Engineer: Here are the two chains. The target is an HNH endonuclease from Chloroflexota, possibly one domain of it.
Target: MKFKLIRPTLETPFHIDWAWFDRNHLNAESFVRGQLCYSCHQRFEKGLAVEEVDHIDPETGEVIRMDSLRESILAHCQMQPDYLAPDVPVMQAILRVFLANNNQPLTAVGLSQRLRRSDAETLLRLLTASGVQNGVVPVKL
The binder is an 81-residue minibinder.
Starting design: SPFEKLIQEDQMFILVIESDDFYMEIFVQRNADDPNLADVLIDTEENGEETKETELMSDEELEQFLKDVFEALGLDPSLLQ

Predicted starting complex, target first:
Amino acid sequence: MKFKLIRPTLETPFHIDWAWFDRNHLNAESFVRGQLCYSCHQRFEKGLAVEEVDHIDPETGEVIRMDSLRESILAHCQMQPDYLAPDVPVMQAILRVFLANNNQPLTAVGLSQRLRRSDAETLLRLLTASGVQNGVVPVKL
Amino acid sequence: SPFEKLIQEDQMFILVIESDDFYMEIFVQRNADDPNLADVLIDTEENGEETKETELMSDEELEQFLKDVFEALGLDPSLLQ
Repeated sequence: MKFKLIRPTLETPFHIDWAWFDRNHLNAESFVRGQLCYSCHQRFEKGLAVEEVDHIDPETGEVIRMDSLRESILAHCQMQPDYLAPDVPVMQAILRVFLANNNQPLTAVGLSQRLRRSDAETLLRLLTASGVQNGVVPVKL
Repeated sequence: SPFEKLIQEDQMFILVIESDDFYMEIFVQRNADDPNLADVLIDTEENGEETKETELMSDEELEQFLKDVFEALGLDPSLLQ
């Protein structure tokens, strides 16, 4: 029997837990749609389907199956100059960082480096305070 | 008690308990709407069958729940130190 107690620190990696949305009776697709840039949002409103598509990693050439919303963020939205602008609320900006990196885990230090607008200790307090949401939780294991 | 101390001092914590045929994760976070309550998410996998439960607990209920889990699994409360 192995036991682990996780009490978040600056060394604790976080990620989006997609099951959080279901547990809170929230539609994860709607949250992801909210992170689209204007032009991509218009494409989906005009009838671009939410479906599985191929994403080609621009650095490795690897082909990954994902939904068209997340692919639009990876391929286009994250490159827009206002995507992580200072007027984006900080918890929304954190969500955008994880969507832009295909949900790879980041510590509060890594988030601080990507956002360049809050120190890591402040981000850790925000991530662990009651009411901190958007499915961002510590990685287990 | 070490359970009471953990519950009072931390806004968020996760317990992970694992063996060859058993996995249990208890994710605790202070409730956003009522600070007297905790959200408790329990994810159990036993012999390949997964269950997920969400509970809303007072501090007293949470303390008793964690004590019951430790007793049932034979875990020493000193692991919380």
Where do they meet?

Analyst: Mostly along the target's strand K2 to I6, plus M1, R7 and P8. The site continues through V137 to L141, the helical stretch L127 to Q133, and R23. It mixes nonpolar side chains with basic ones. The binder's strand 1, M12 to S19, lies along K2 to I6, with backbone H-bonds from I14 to I6, V16 to K4 and E18 to K2. The structures are models, and whether a change helps, hurts or leaves binding alone is likewise a computed judgment, not a measurement.

Engineer: Take I14T with E25G. On the binder, I14 in strand 1 touches the target's I6, P138 and K140, and E25 in strand 2 forms a salt bridge with K140. Does predicted binding get better or worse?

Analyst: Worse, most likely, and by a wide margin, so the starting design remains the current lead. T14 keeps its backbone H-bond to I6 but loses the side-chain contacts, and G25 reaches nothing steady. The binder's D43 picks up a salt bridge with K140. Lost nonpolar contact is a plausible reason, but the two changes can't be separated.

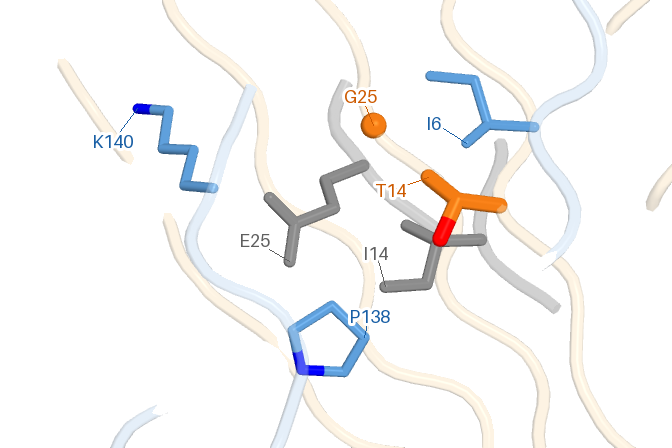
I14T and E25G, with the target's I6, P138 and K140; old side chains are gray, new ones orange and target residues blue. Dashes in these pictures mark polar contacts in a single prediction; the text follows the consensus of the predictions, so the two can differ.

Engineer: Next, F27L with L79E. F27, in strand 2, rests on the target's V137, and L79, in the C-terminal loop, rests on F3. Is this variant predicted to be a stronger binder?

Analyst: Yes, stronger. Both changes carry forward in a new current lead. L27 now meets P138, and E79 still touches F3. Elsewhere, Q29 reaches T128 and L41 reaches V132. Perhaps the smaller L27 lets neighboring residues settle closer, but the pair shares the credit.

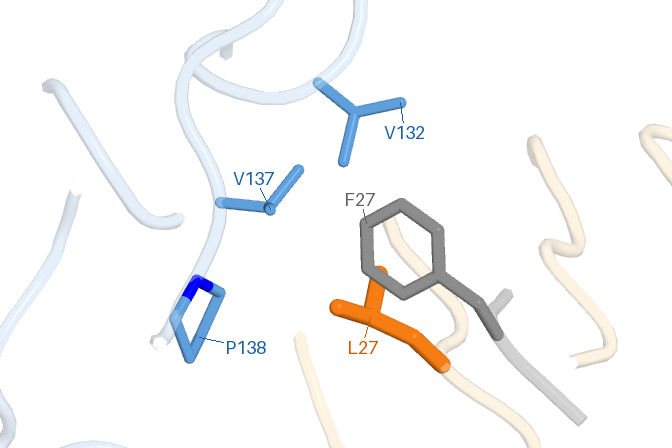
F27L, with the target's V132, V137 and P138.

Engineer: Now T54S alone. T54, in strand 4, H-bonds to the target's R23. What is the expected binding outcome?

Analyst: Probably unchanged binding, so the lead stands. S54 still touches R23, though the H-bond is not seen in this model. Serine keeps the hydroxyl and drops only a methyl group, which may be why so little shifts.

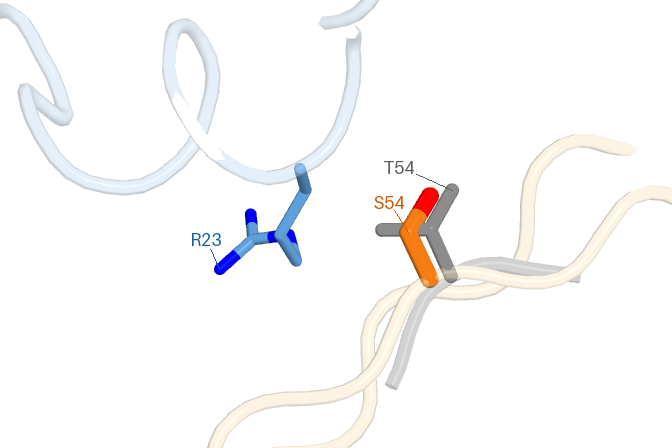
T54S, with the target's R23.

Engineer: K52S, also in strand 4. K52 lies against the target's R23, positive charge near positive charge. What does the change do to predicted binding?

Analyst: Nothing notable; binding is expected to hold steady, and the lead is kept. S52 only grazes R23. Relief from the like charges may be offset by the lost contact.

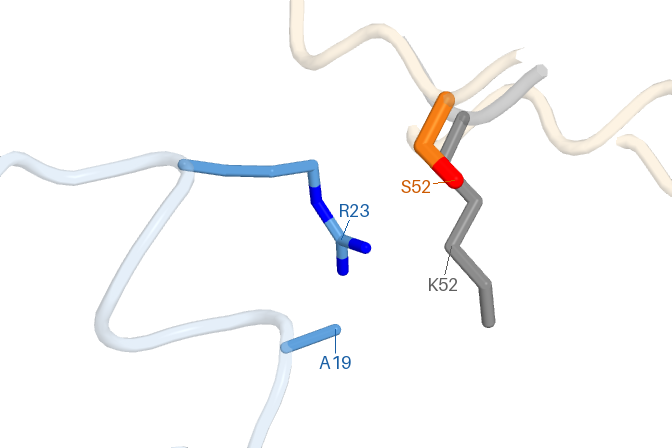
K52S, with the target's A19 and R23.

Engineer: V16W with L75E. V16 sits mid-strand 1, with its side chain on the target's K4 and a backbone H-bond there too. L75, in a loop, touches M1, K2 and F3. Could you check whether this gives the target a stronger predicted partner than the current lead?

Analyst: No, a weaker one, so neither change is kept. W16 holds K4 and its backbone bond and adds L141, while E75 keeps M1 and F3 but loses K2. A charged group in leucine's place among M1 and F3 may be the cost, though this pair can't prove it.

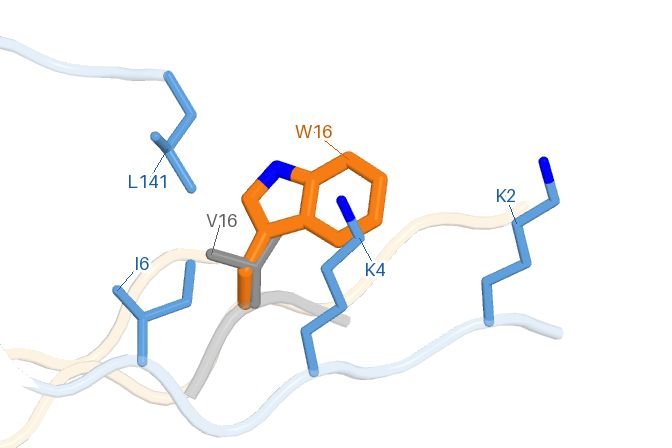
V16W, with the target's K2, K4, I6 and L141.

Engineer: E18D with S19I, at the end of strand 1. E18 makes a backbone H-bond to the target's K2, and S19 touches M1. Does predicted binding get better or worse?

Analyst: Worse, most likely, and the lead stays put. D18 keeps the backbone bond. I19 shifts to K2, and both it and I17 lose M1. That lost contact may matter, but the blame can't be divided between the two changes.

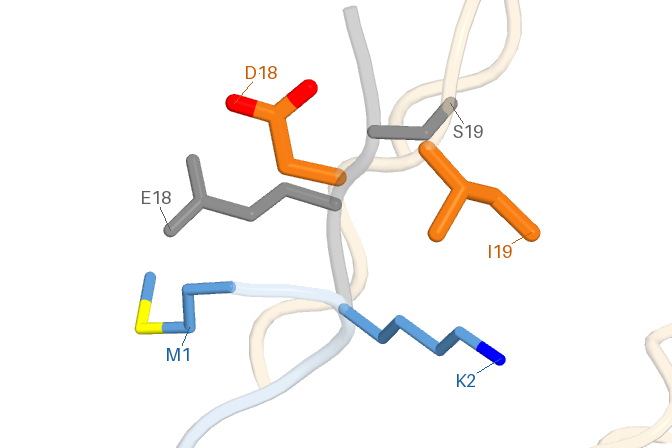
E18D and S19I, with the target's M1 and K2.

Engineer: Q29M, a single change in strand 2. Q29's side chain H-bonds to the backbone of the target's L127, T128 and V132, and touches T128 through S130 as well as V132. Is the variant a stronger binder, by prediction?

Analyst: No, it's a weaker binder, and Q29 stays. M29 touches only G131 and V132. Methionine can't replace the amide's H-bonds, which is the likely reason.

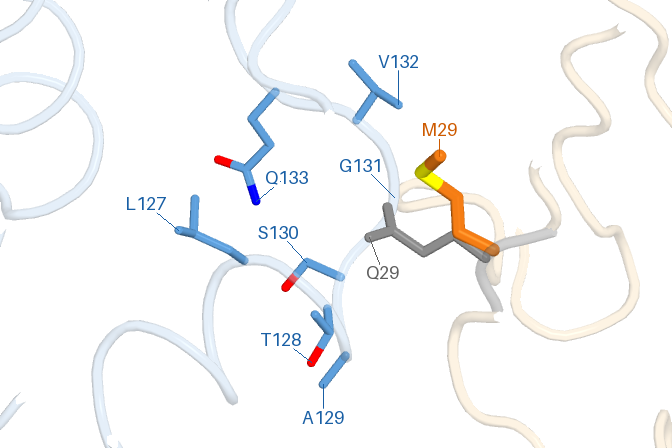
Q29M, with the target's L127 to Q133.

Engineer: V16I, again with L75E. The old contacts are as before: V16 on the target's K4, L75 on M1, K2 and F3. What is the expected binding outcome?

Analyst: Probably diminished binding, so the lead is unchanged. I16 keeps the backbone H-bond but loses its side-chain contact with K4, and E75 now touches only M1. Both variants with L75E are predicted weaker, which fits a cost for charge at that spot, but neither tests it alone.

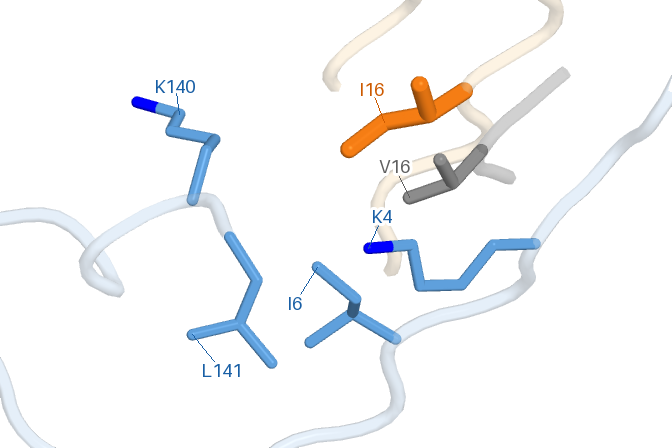
V16I, with the target's K4, I6, K140 and L141.

Engineer: L41I with T54S. L41, in strand 3, touches the target's V132, and T54 H-bonds to R23. What does this pair do to predicted binding?

Analyst: It strengthens binding, and both changes enter the new current lead. I41 makes only slight contact with R23, V132 and V137, while S54 keeps the H-bond to R23. L27 gains V132, and K52 gains a salt bridge with D17. T54S alone made no real difference, so L41I probably matters here, perhaps only in combination. The contacts don't settle how.

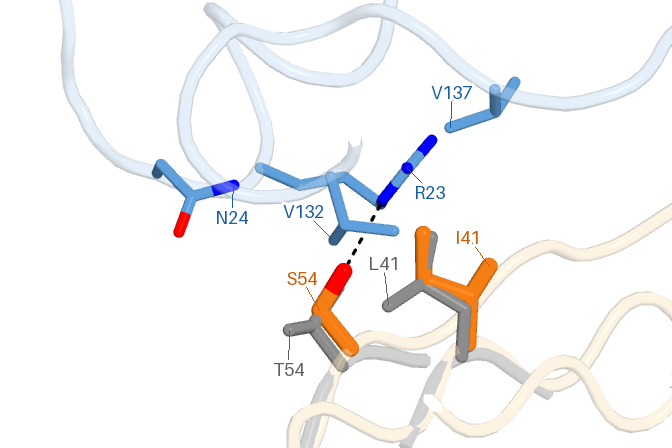
L41I and T54S, with the target's R23, N24, V132 and V137.

Engineer: D10E with Q29R. D10, in the loop before strand 1, forms a salt bridge with the target's R7. Q29 touches T128 to S130 and V132, and H-bonds to the backbone of A129, G131 and V132. Would this be a stronger partner than the current lead, on the predictions?

Analyst: No, a much weaker one, and neither change is kept. E10 preserves the salt bridge, but R29 touches only V132 and makes none of the H-bonds. As with methionine, losing the amide's bonds is the likely problem, though the pair leaves some doubt.

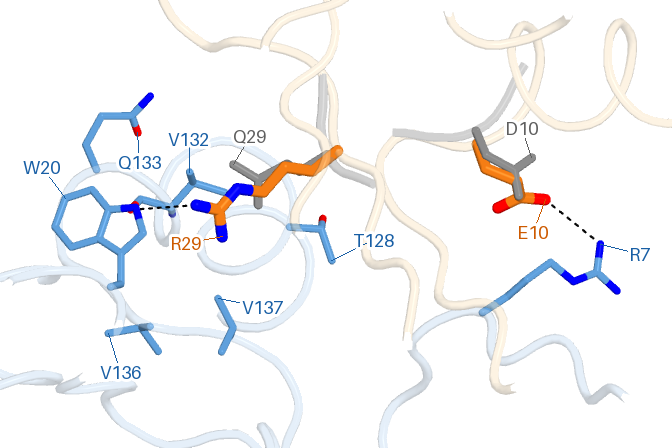
D10E and Q29R, with the target's R7, T128, V132 and V137 among the residues drawn.

Engineer: Q29M once more, now in the newer lead, where Q29 has those same contacts. Does predicted binding get better or worse?

Analyst: Worse, most likely, so glutamine stays. M29 meets V132 and V137 but makes no H-bonds. The same inference holds: nonpolar contact doesn't make up for the missing amide.

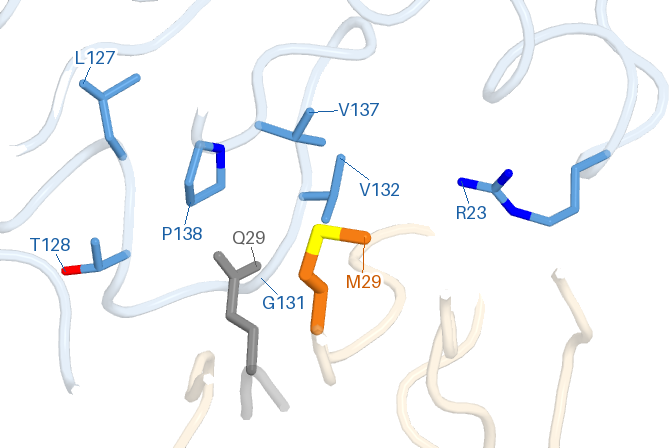
Q29M in the newer lead, with the target's L127, T128, G131, V132 and V137 among the residues drawn.

Engineer: E25W, on its own. In this lead E25 only skims the target's K140 and L141. Is the variant predicted to be a stronger binder?

Analyst: Yes, stronger, and W25 joins the current lead. It rests on P138 and K140. A broad aromatic side chain probably suits the proline and the carbon chain of the lysine better than a loosely placed glutamate.

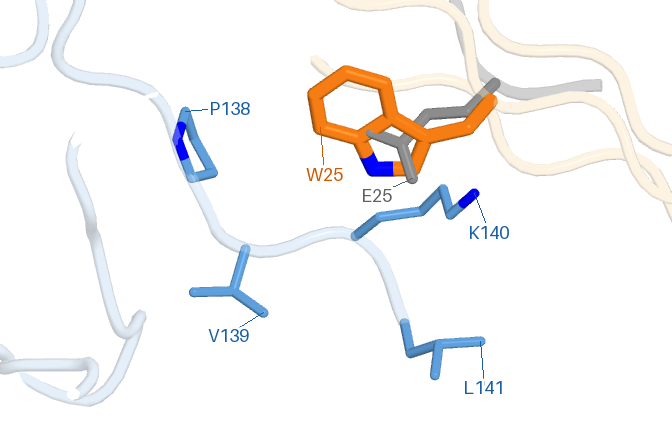
E25W, with the target's P138, V139, K140 and L141.

Engineer: L15P with L73F. L15, in strand 1, touches the target's F3 and L5, and L73, in helix 2, touches M1. What is the expected binding outcome?

Analyst: Probably much diminished binding, so the lead holds. The model doesn't place this variant reliably on the target, so there are no new contacts to read. Proline fits poorly within a strand, a likely cause, but L73F isn't ruled out.

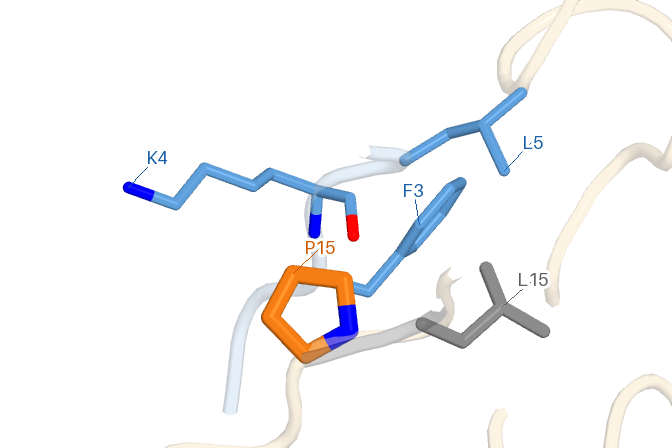
L15P, laid onto the earlier design's pose, with the target's F3, K4 and L5.

Engineer: L6G with I14A. L6, in helix 1, touches the target's L5. I14 touches I6 and P138 and keeps its backbone H-bond to I6. What does the pair do to predicted binding?

Analyst: It weakens binding severely, and both old residues stay. A14 keeps the backbone bond but not the side-chain contacts, and G6 only brushes R7. D10 also loses R7. Stripping away nonpolar bulk is the likely reason, shared between the two positions.

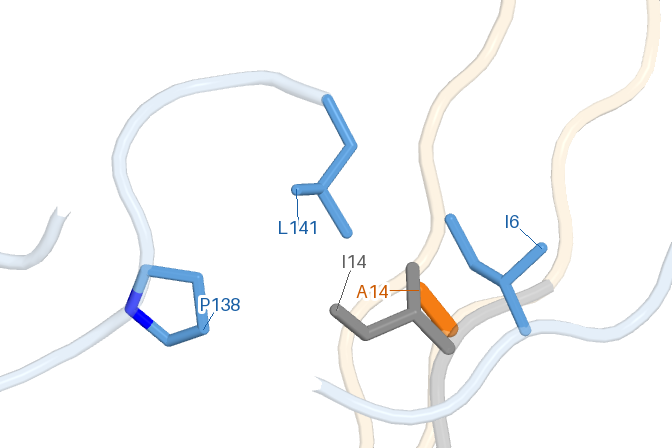
I14A, with the target's I6, P138 and L141.

Engineer: A38Q, in strand 3. A38 has no steady contact with the target. Would this give a stronger predicted partner than the current lead?

Analyst: No, a weaker one, so A38 stays. Q38 doesn't touch the target either. The salt bridge to R7 passes from D10 to E9, and L15 loses L5, but the contacts don't really explain the drop.

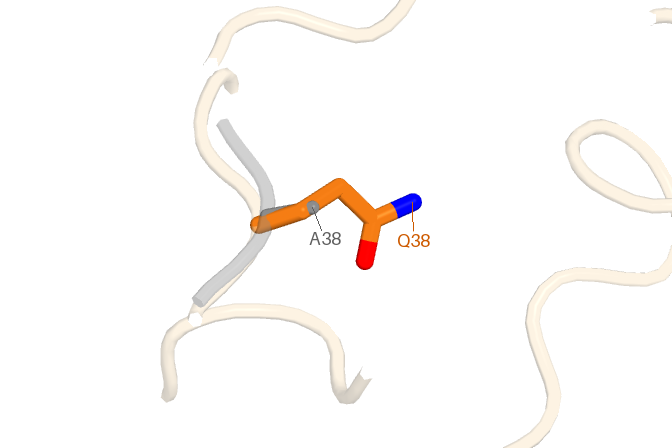
A38Q, with no target residue close enough to be drawn.

Engineer: D10E with L80Q. D10 has its salt bridge with the target's R7, and L80, near the C-terminus, touches F3. Does predicted binding get better or worse?

Analyst: Most likely neither, so the lead is unchanged. E10 keeps the salt bridge, while Q80 touches nothing and E79 lets go of F3. Aspartate and glutamate carry the same charge, which may be why R7 accepts either.

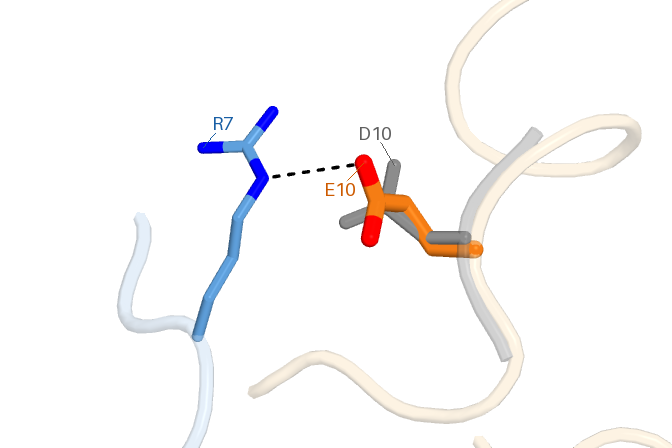
D10E, with the target's R7.

Engineer: Which design comes out on top?

Analyst: The one carrying F27L, L79E, L41I, T54S and E25W, predicted to bind far better than the start.
Final design: SPFEKLIQEDQMFILVIESDDFYMWILVQRNADDPNLADVIIDTEENGEETKESELMSDEELEQFLKDVFEALGLDPSELQ

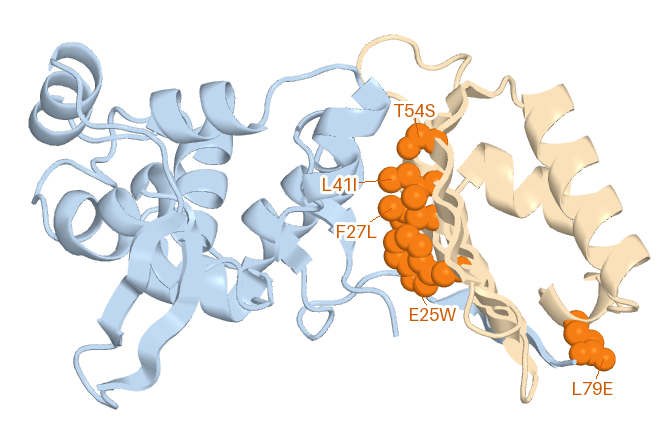
The whole final complex, target pale blue and binder pale orange, with the side chains that differ from the start as orange spheres.

Engineer: So what does this target want from a binder?

Analyst: The predictions favor a strand along K2 to I6 with nonpolar side chains facing outward to the target. Position 14 wants isoleucine's bulk: threonine and alanine both fall far short, each alongside another change. Position 29 wants glutamine, whose side chain H-bonds to the backbone around A129 to V132; methionine fails twice alone, and arginine fails in a pair. Position 25 favors tryptophan over P138 and K140. Position 10 wants an acid for R7, of either length.

Leucine at 27 and isoleucine at 41 look favorable, but each arrived with a partner. Positions 52 and 54, near R23, tolerate small polar residues. Avoid proline at 15 and glutamate at 75, with the caution that neither was tested alone. Leave A38 as it is: even a position that doesn't touch the target can matter.